Replacements in a minibinder directed at bacterial ribosomal protein bS18

The target was the bacterial small ribosomal subunit protein bS18: MQRRFRSRRKVCAFCQDPNKVIDYKDSQSLRRFISEKGKILPRRVTGSCAKHQREVTSAIKRARQIALLPYSAD

The starting design was a minibinder of 71 residues: SPEQDAIEDEAYDEIEDLIENGESLETIRRVFRKYKKLLDKEFFLALLDTFEDSYDLIFDANGDLIGMPPQ

Predicted starting complex, target first:
């Protein structure tokens, strides 16, 4: 069975692109990392490496504190 | 440190797999305890913080997993 159309996991976009940065003030880009309920998506969904998943989590929590992103619902 | 980043990467993979496979709370607790010993406190607390938000895990004051909601 060929696997070229069903990659197991996305490569971390932040590792591949040094110009792509995690910025808590850029709520539009951070929205890709939260669910419709506002929960932080697990890294198996986002494809982020552990370092960048940690940084994204921190950025999202900062953005929540200044009301740029919603807190999680239930 | 690159060493801590690698350990944290393994922790995410292992714990997410256990949760997605429906493993018991006791099994997942033991794995969190393993990584508590391997990760610097700062990294371990960040790990708990992420899983608490993403998977609604409940931890006690010592950092031990004590609950997973049914939904």

The site was rich in positive charge. Acidic side chains on binder helix 1 faced target Arg43, Arg44 and Arg54, while those on helix 3 and the following loop met target Lys39, Lys61 and Arg64. Among these charges lay an uncharged patch formed by target Ile40, Pro42, Ala50, Gln53 and Thr57. All structures and effects on binding came from computation, and none from experiment. Each trial was made from, and compared with, the best design so far, called the working design.

In trial 1, E16P in helix 1 was predicted to impair binding. Binder Glu16 had hydrogen-bonded to the backbone of target Arg43 and rested against Arg44, and the proline variant could not be placed reliably on the target. Losing those contacts may have been the cost.

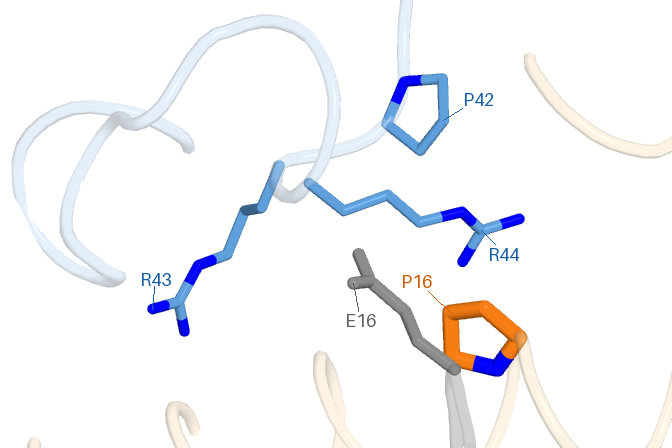
E16P near target Pro42, Arg43 and Arg44, with the old side chain in gray, the new one in orange and target residues in blue. The close-ups each come from a single predicted structure, whose polar contacts are dashed; some don't hold up in repeat predictions, and the text doesn't count them.

Trial 2, T50Y in helix 3, was predicted to improve binding greatly and was carried forward. Binder Thr50 had hydrogen-bonded to target Thr57. Tyrosine instead lay against target Ile40, Pro42 and Gln53 and hydrogen-bonded to the backbone of Arg43. Its ring probably covered the uncharged patch while its hydroxyl anchored it, outweighing contacts lost from binder Glu8 and Glu16.

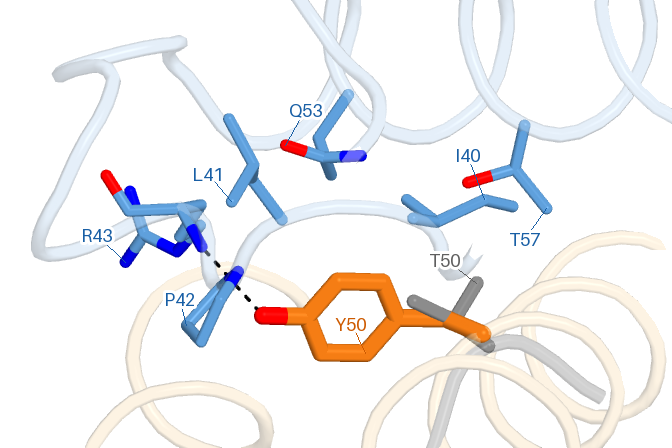
T50Y with target Ile40, Pro42, Arg43, Gln53 and Thr57.

With F43R in helix 3, trial 3 was expected to yield a stronger binder, which became the working design. Both side chains leaned on target Arg54, although arginine brought like charges close together. Binder Glu8 also regained close contact with Arg54. A flexible polar side chain may have suited this charged neighborhood better than a phenyl ring.

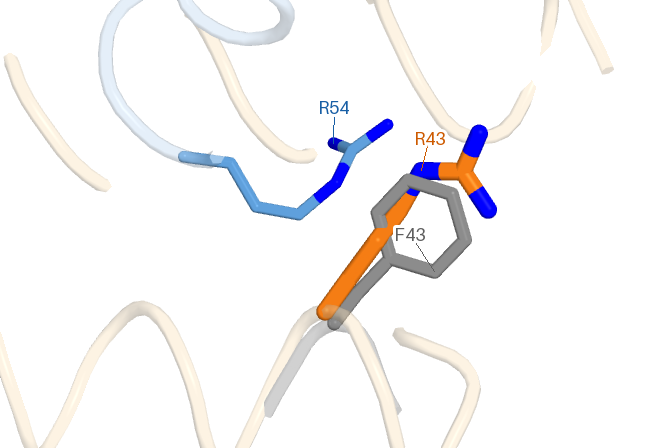
F43R beside target Arg54.

Trial 4 changed the same binder position by R43Q, with little predicted effect, and arginine stayed. Glutamine still touched target Arg54 and removed the like-charge pairing, but binder Asp5 lost its salt bridge to Arg54. These effects may have canceled, and a positive charge seemed unnecessary here.

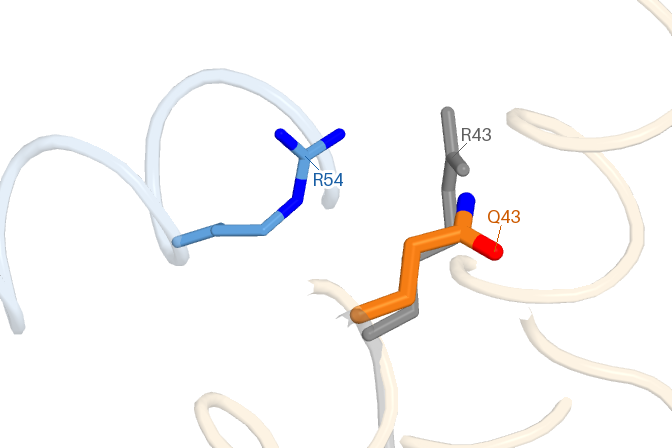
R43Q beside target Arg54.

Trial 5 combined D5E in helix 1 with Y50Q and was expected to give a much weaker binder. Binder Asp5 had formed a salt bridge with target Arg54, whereas glutamate only grazed target Ala50 and Lys51. Binder Gln50 hydrogen-bonded to target Gln53 and Thr57 but gave up the tyrosine's contacts with Ile40, Pro42 and Arg43. Binder Asp9 and Tyr12 also lost contacts. This trial alone could not divide the loss between the replacements, and neither was kept.

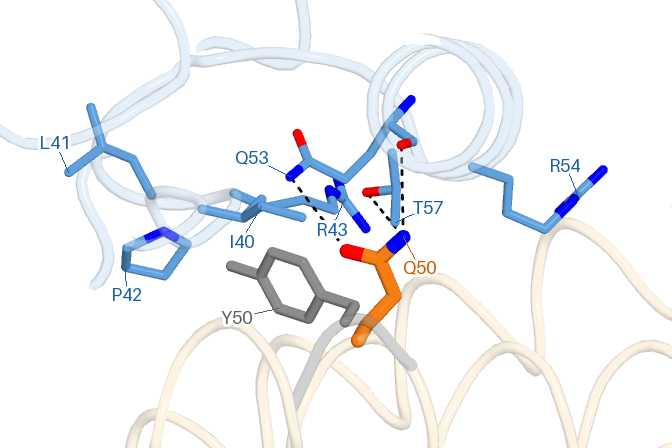
Y50Q with target Ile40, Pro42, Arg43, Gln53 and Thr57.

In trial 6, A46T in helix 3 was predicted to improve binding, and it joined T50Y and F43R in the working design. Alanine had touched only target Arg54, while threonine also reached Thr57. The somewhat larger side chain probably filled spare room against the target helix.

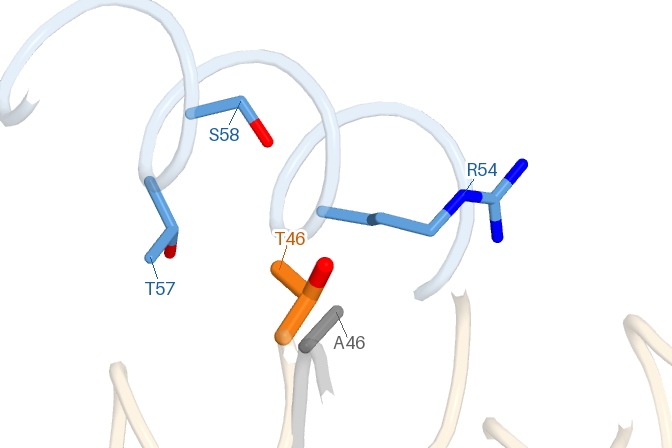
A46T near target Arg54, Thr57 and Ser58.

A much weaker binder was expected from trial 7, which paired E16Y with D53N in helix 3. Binder Glu16 had by now only marginal contact, but binder Asp53 had formed a salt bridge with target Arg64 and hydrogen-bonded to the backbone of Ile40. The variant had no dependable placement. Removing acidic groups opposite a basic site was a plausible cause, though neither replacement was tested alone.

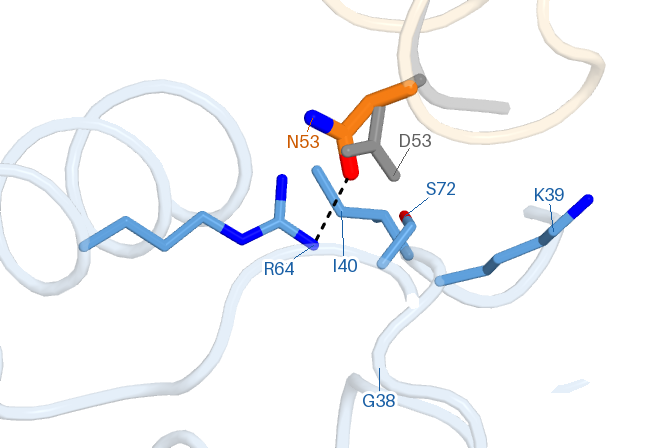
D53N near target Gly38, Lys39, Ile40 and Arg64.

Trial 8, E8R in helix 1, was predicted to impair binding severely. Binder Glu8 had lain against target Ala50 and Arg54, forming a salt bridge with the latter. With arginine, the arrangement of the complex became uncertain, presumably because the acidic partner of Arg54 was gone and a like charge stood in its place.

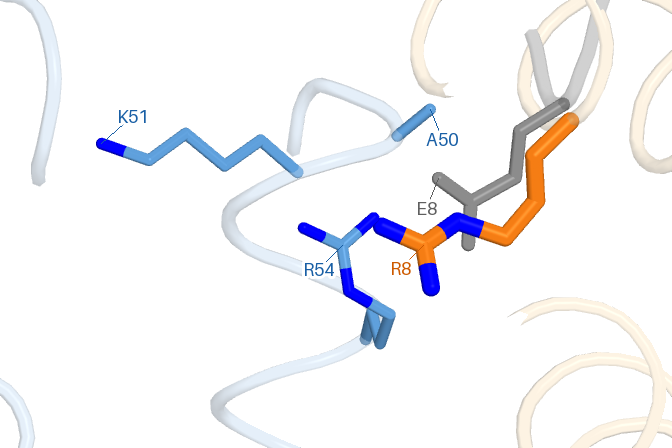
E8R, with the variant laid onto the earlier design's pose, near target Ala50, Lys51 and Arg54.

The helix 1 replacement I15L, in trial 9, left predicted binding about the same and was not adopted. Neither side chain touched the target consistently. Binder Glu16 regained its hydrogen bond to the backbone of target Arg43, without evident benefit.

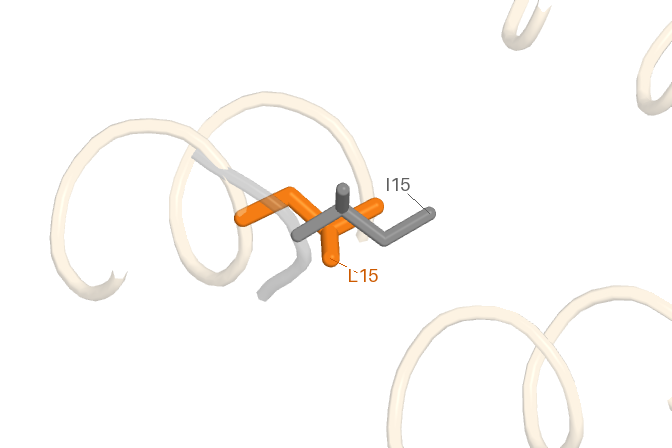
I15L, with no target residue close enough to be drawn.

Trial 10 introduced Y50W and was expected to produce a far weaker binder. Tyrosine had fitted against target Ile40, Pro42 and Gln53, whereas the tryptophan variant could not be positioned with confidence. Aromatic character alone was apparently insufficient. Tryptophan is bulkier and lacks the hydroxyl that could reach the backbone of target Arg43.

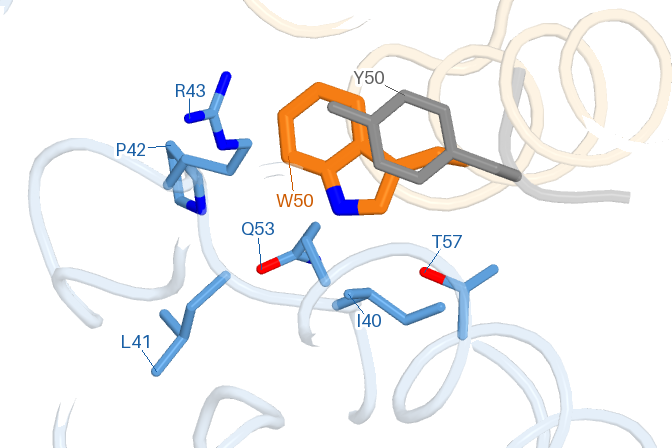
Y50W with target Ile40, Pro42, Arg43 and Gln53.

For E8P, in trial 11, binding was predicted to be greatly impaired. Proline only brushed target Arg54, losing the glutamate's salt bridge and its contact with target Ala50. The missing charge was a likely cause, and proline may also have strained helix 1.

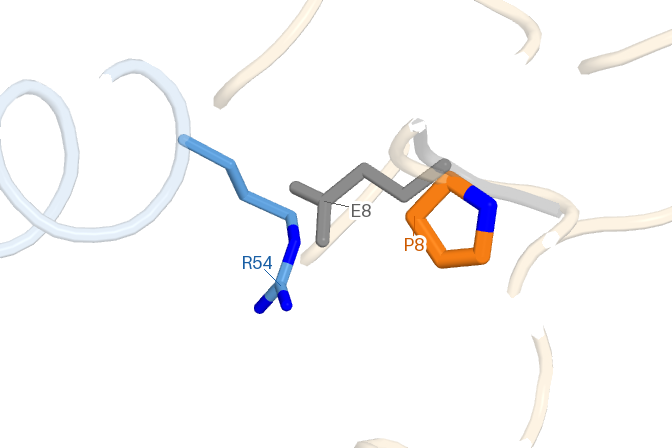
E8P beside target Arg54, with the old binder laid onto the new pose.

In trial 12, the Y50M variant was expected to be a much weaker binder. Methionine made only glancing contact with target Ile40, Pro42, Gln53 and Thr57, and binder Asp5 lost its salt bridge to target Arg54. A flexible hydrophobic chain seemed unable to replace the tyrosine's broad ring and its hydrogen bond to the target backbone.

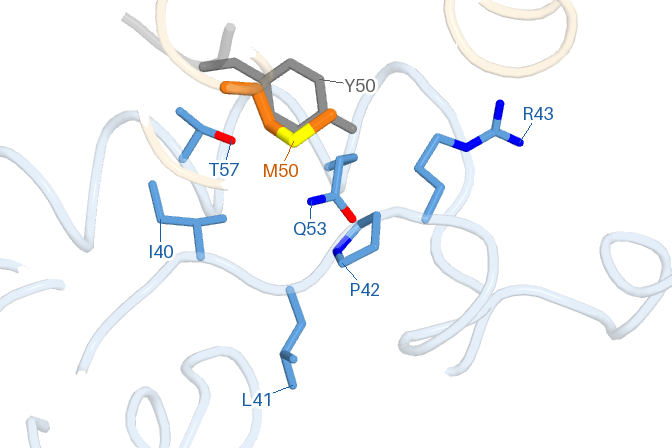
Y50M with target Ile40, Pro42, Gln53 and Thr57.

Trial 13 made Y50Q alone, which was predicted to impair binding greatly. Glutamine hydrogen-bonded to target Gln53 and touched Thr57 but lost Ile40, Pro42 and Arg43. New hydrogen bonds from binder Asp9 and Glu16 to the target backbone did not compensate. Y50Q could therefore have accounted for the result of trial 5, leaving the effect of D5E unknown.

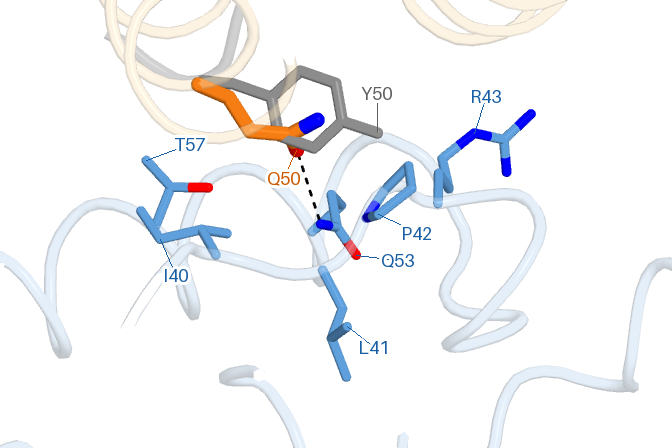
Y50Q near target Ile40, Pro42, Arg43, Gln53 and Thr57.

Y12N in helix 1, tested in trial 14, was expected to make a weaker binder. Binder Tyr12 had spanned target Arg43, Ala50 and Gln53, of which asparagine reached only Arg43. Binder Asp9 also lost a backbone hydrogen bond to that arginine. The shorter side chain probably covered too little of this surface.

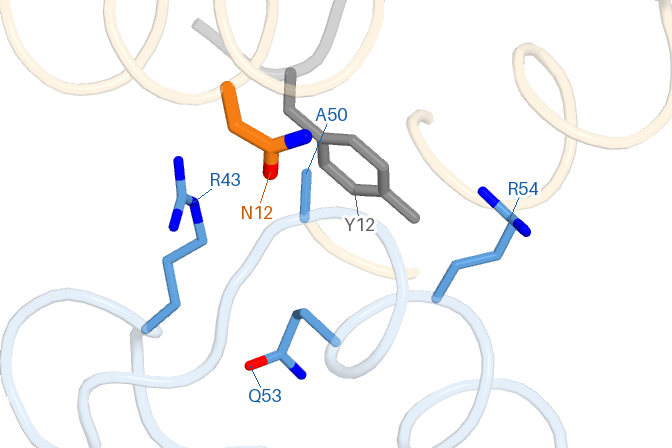
Y12N with target Arg43, Ala50, Gln53 and Arg54.

In trial 15, D5H was predicted to impair binding sharply. Histidine scarcely reached target Arg54, with which aspartate had formed a salt bridge, and binder Asp9 again lost its backbone hydrogen bond to target Arg43. Because histidine is mostly neutral, the result suggested that negative charge mattered here.

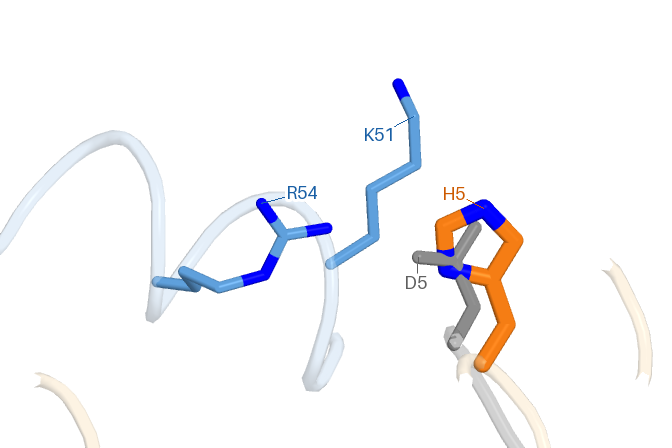
D5H near target Lys51 and Arg54.

Trial 16 repeated E16P on the current working design, where predicted binding was essentially unchanged, and glutamate stayed. Binder Glu16 had only skimmed target Pro42, Arg43 and Arg44, and proline made no lasting contact. Unlike in trial 1, there was little to lose, which suggested that the earlier penalty arose more from lost contacts than from a disturbed helix.

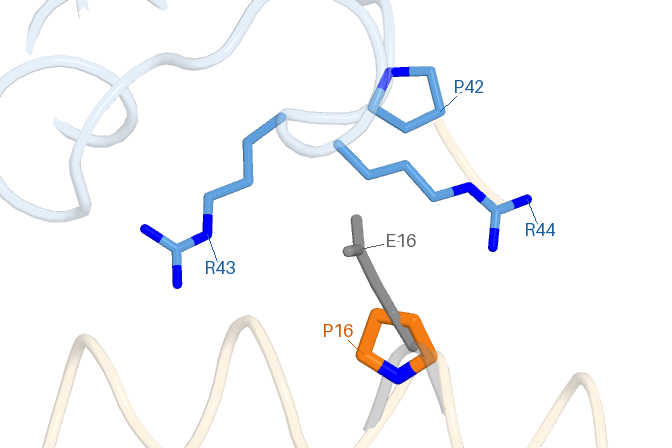
E16P near target Pro42, Arg43 and Arg44.

Trial 17 combined D9E in helix 1 with D53E and was expected to give a stronger binder, so both entered the working design. Binder Glu9 kept the salt bridge to target Arg43 and the contact with Ala50, trading a backbone hydrogen bond with Arg43 for a bond to the backbone of Ala50. Binder Glu53 retained the aspartate's contacts with target Ile40 and Arg64. Elsewhere, binder Glu16 gained a salt bridge to target Arg43 and binder Tyr50 settled against that residue, while binder Glu8 lost touch with target Ala50. The longer acids may have allowed a better fit around target Arg43, but neither could be credited separately.

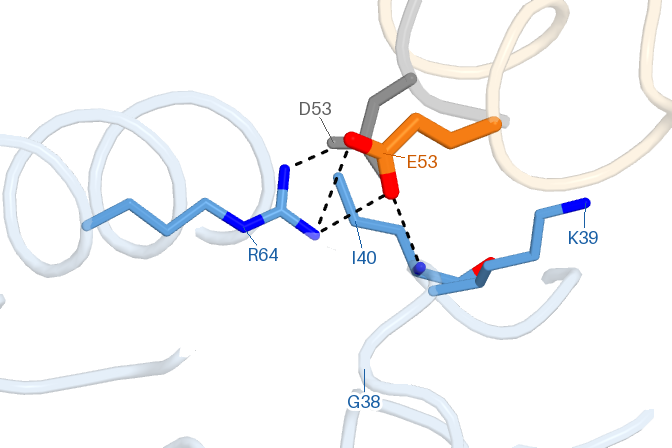
D53E near target Gly38, Lys39, Ile40 and Arg64.

Trial 18, E8H, was predicted to impair binding severely. Binder Glu8 had rested against target Arg54 in a salt bridge, and no reliable complex emerged with histidine. As with arginine and proline, loss of the negative charge was the simplest explanation.

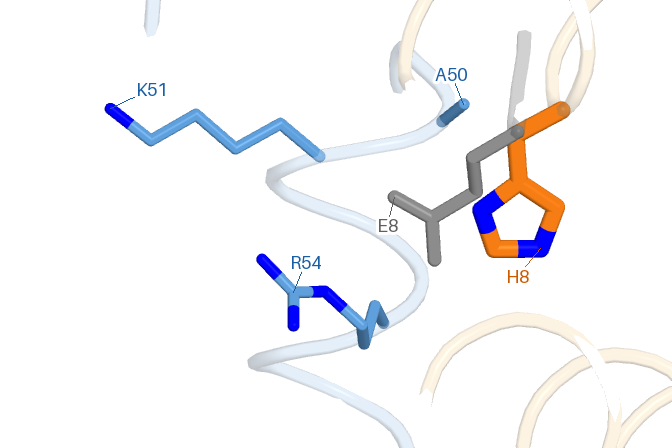
E8H near target Ala50, Lys51 and Arg54.

In trial 19, E9M made no appreciable difference to predicted binding and was not kept. Methionine only grazed target Ala50, giving up the hydrogen bond to its backbone and the salt bridge to target Arg43. Binder Glu16 also lost some contact with that arginine. The contacts did not explain why these losses were tolerated.

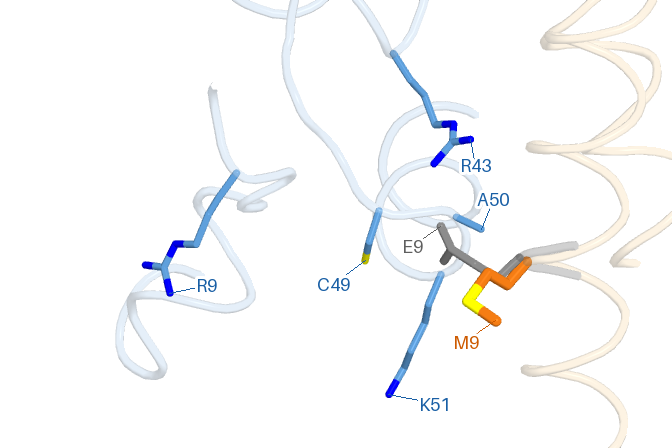
E9M with target Arg9, Arg43, Cys49, Ala50 and Lys51.

The best design overall came from trial 17 and carried D9E, F43R, A46T, T50Y and D53E. It was expected to be a far stronger binder than the starting design, and its interface was modelled with confidence.

Its sequence was: SPEQDAIEEEAYDEIEDLIENGESLETIRRVFRKYKKLLDKERFLTLLDYFEESYDLIFDANGDLIGMPPQ

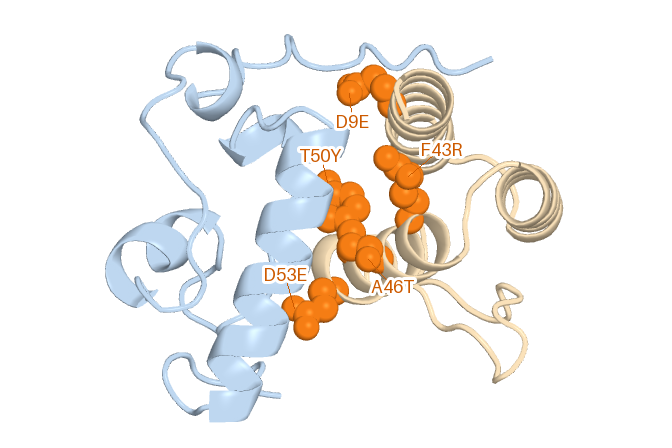
The whole final complex, with the target in pale blue, the binder in pale orange and side chains that differ from the start as orange spheres.

Taken together, the predictions favored a tyrosine anchor surrounded by acidic side chains. Binder Tyr50 gave the largest predicted gain, covering target Ile40, Pro42 and Gln53 while hydrogen-bonding to the backbone of Arg43. Binder Tyr12 covered adjoining surface better than asparagine did. Binder Asp5 and Glu8 were favored as acidic partners for target Arg54, and near that arginine, binder position 46 did better with threonine than alanine, and position 43 with a long polar side chain than phenylalanine. An acid at binder position 53 linked target Ile40 and Arg64, although it was only ever changed alongside another residue. Binder Asp13, Glu20, Asp49 and Asp56 formed further salt bridges whose importance was untested.

Binder positions 9, 15 and, in a later design, 16 each tolerated a replacement. The predictions argued against removing or reversing the negative charges facing target Arg54, shortening binder Tyr12, or exchanging binder Tyr50 for a side chain that was merely polar, hydrophobic or aromatic.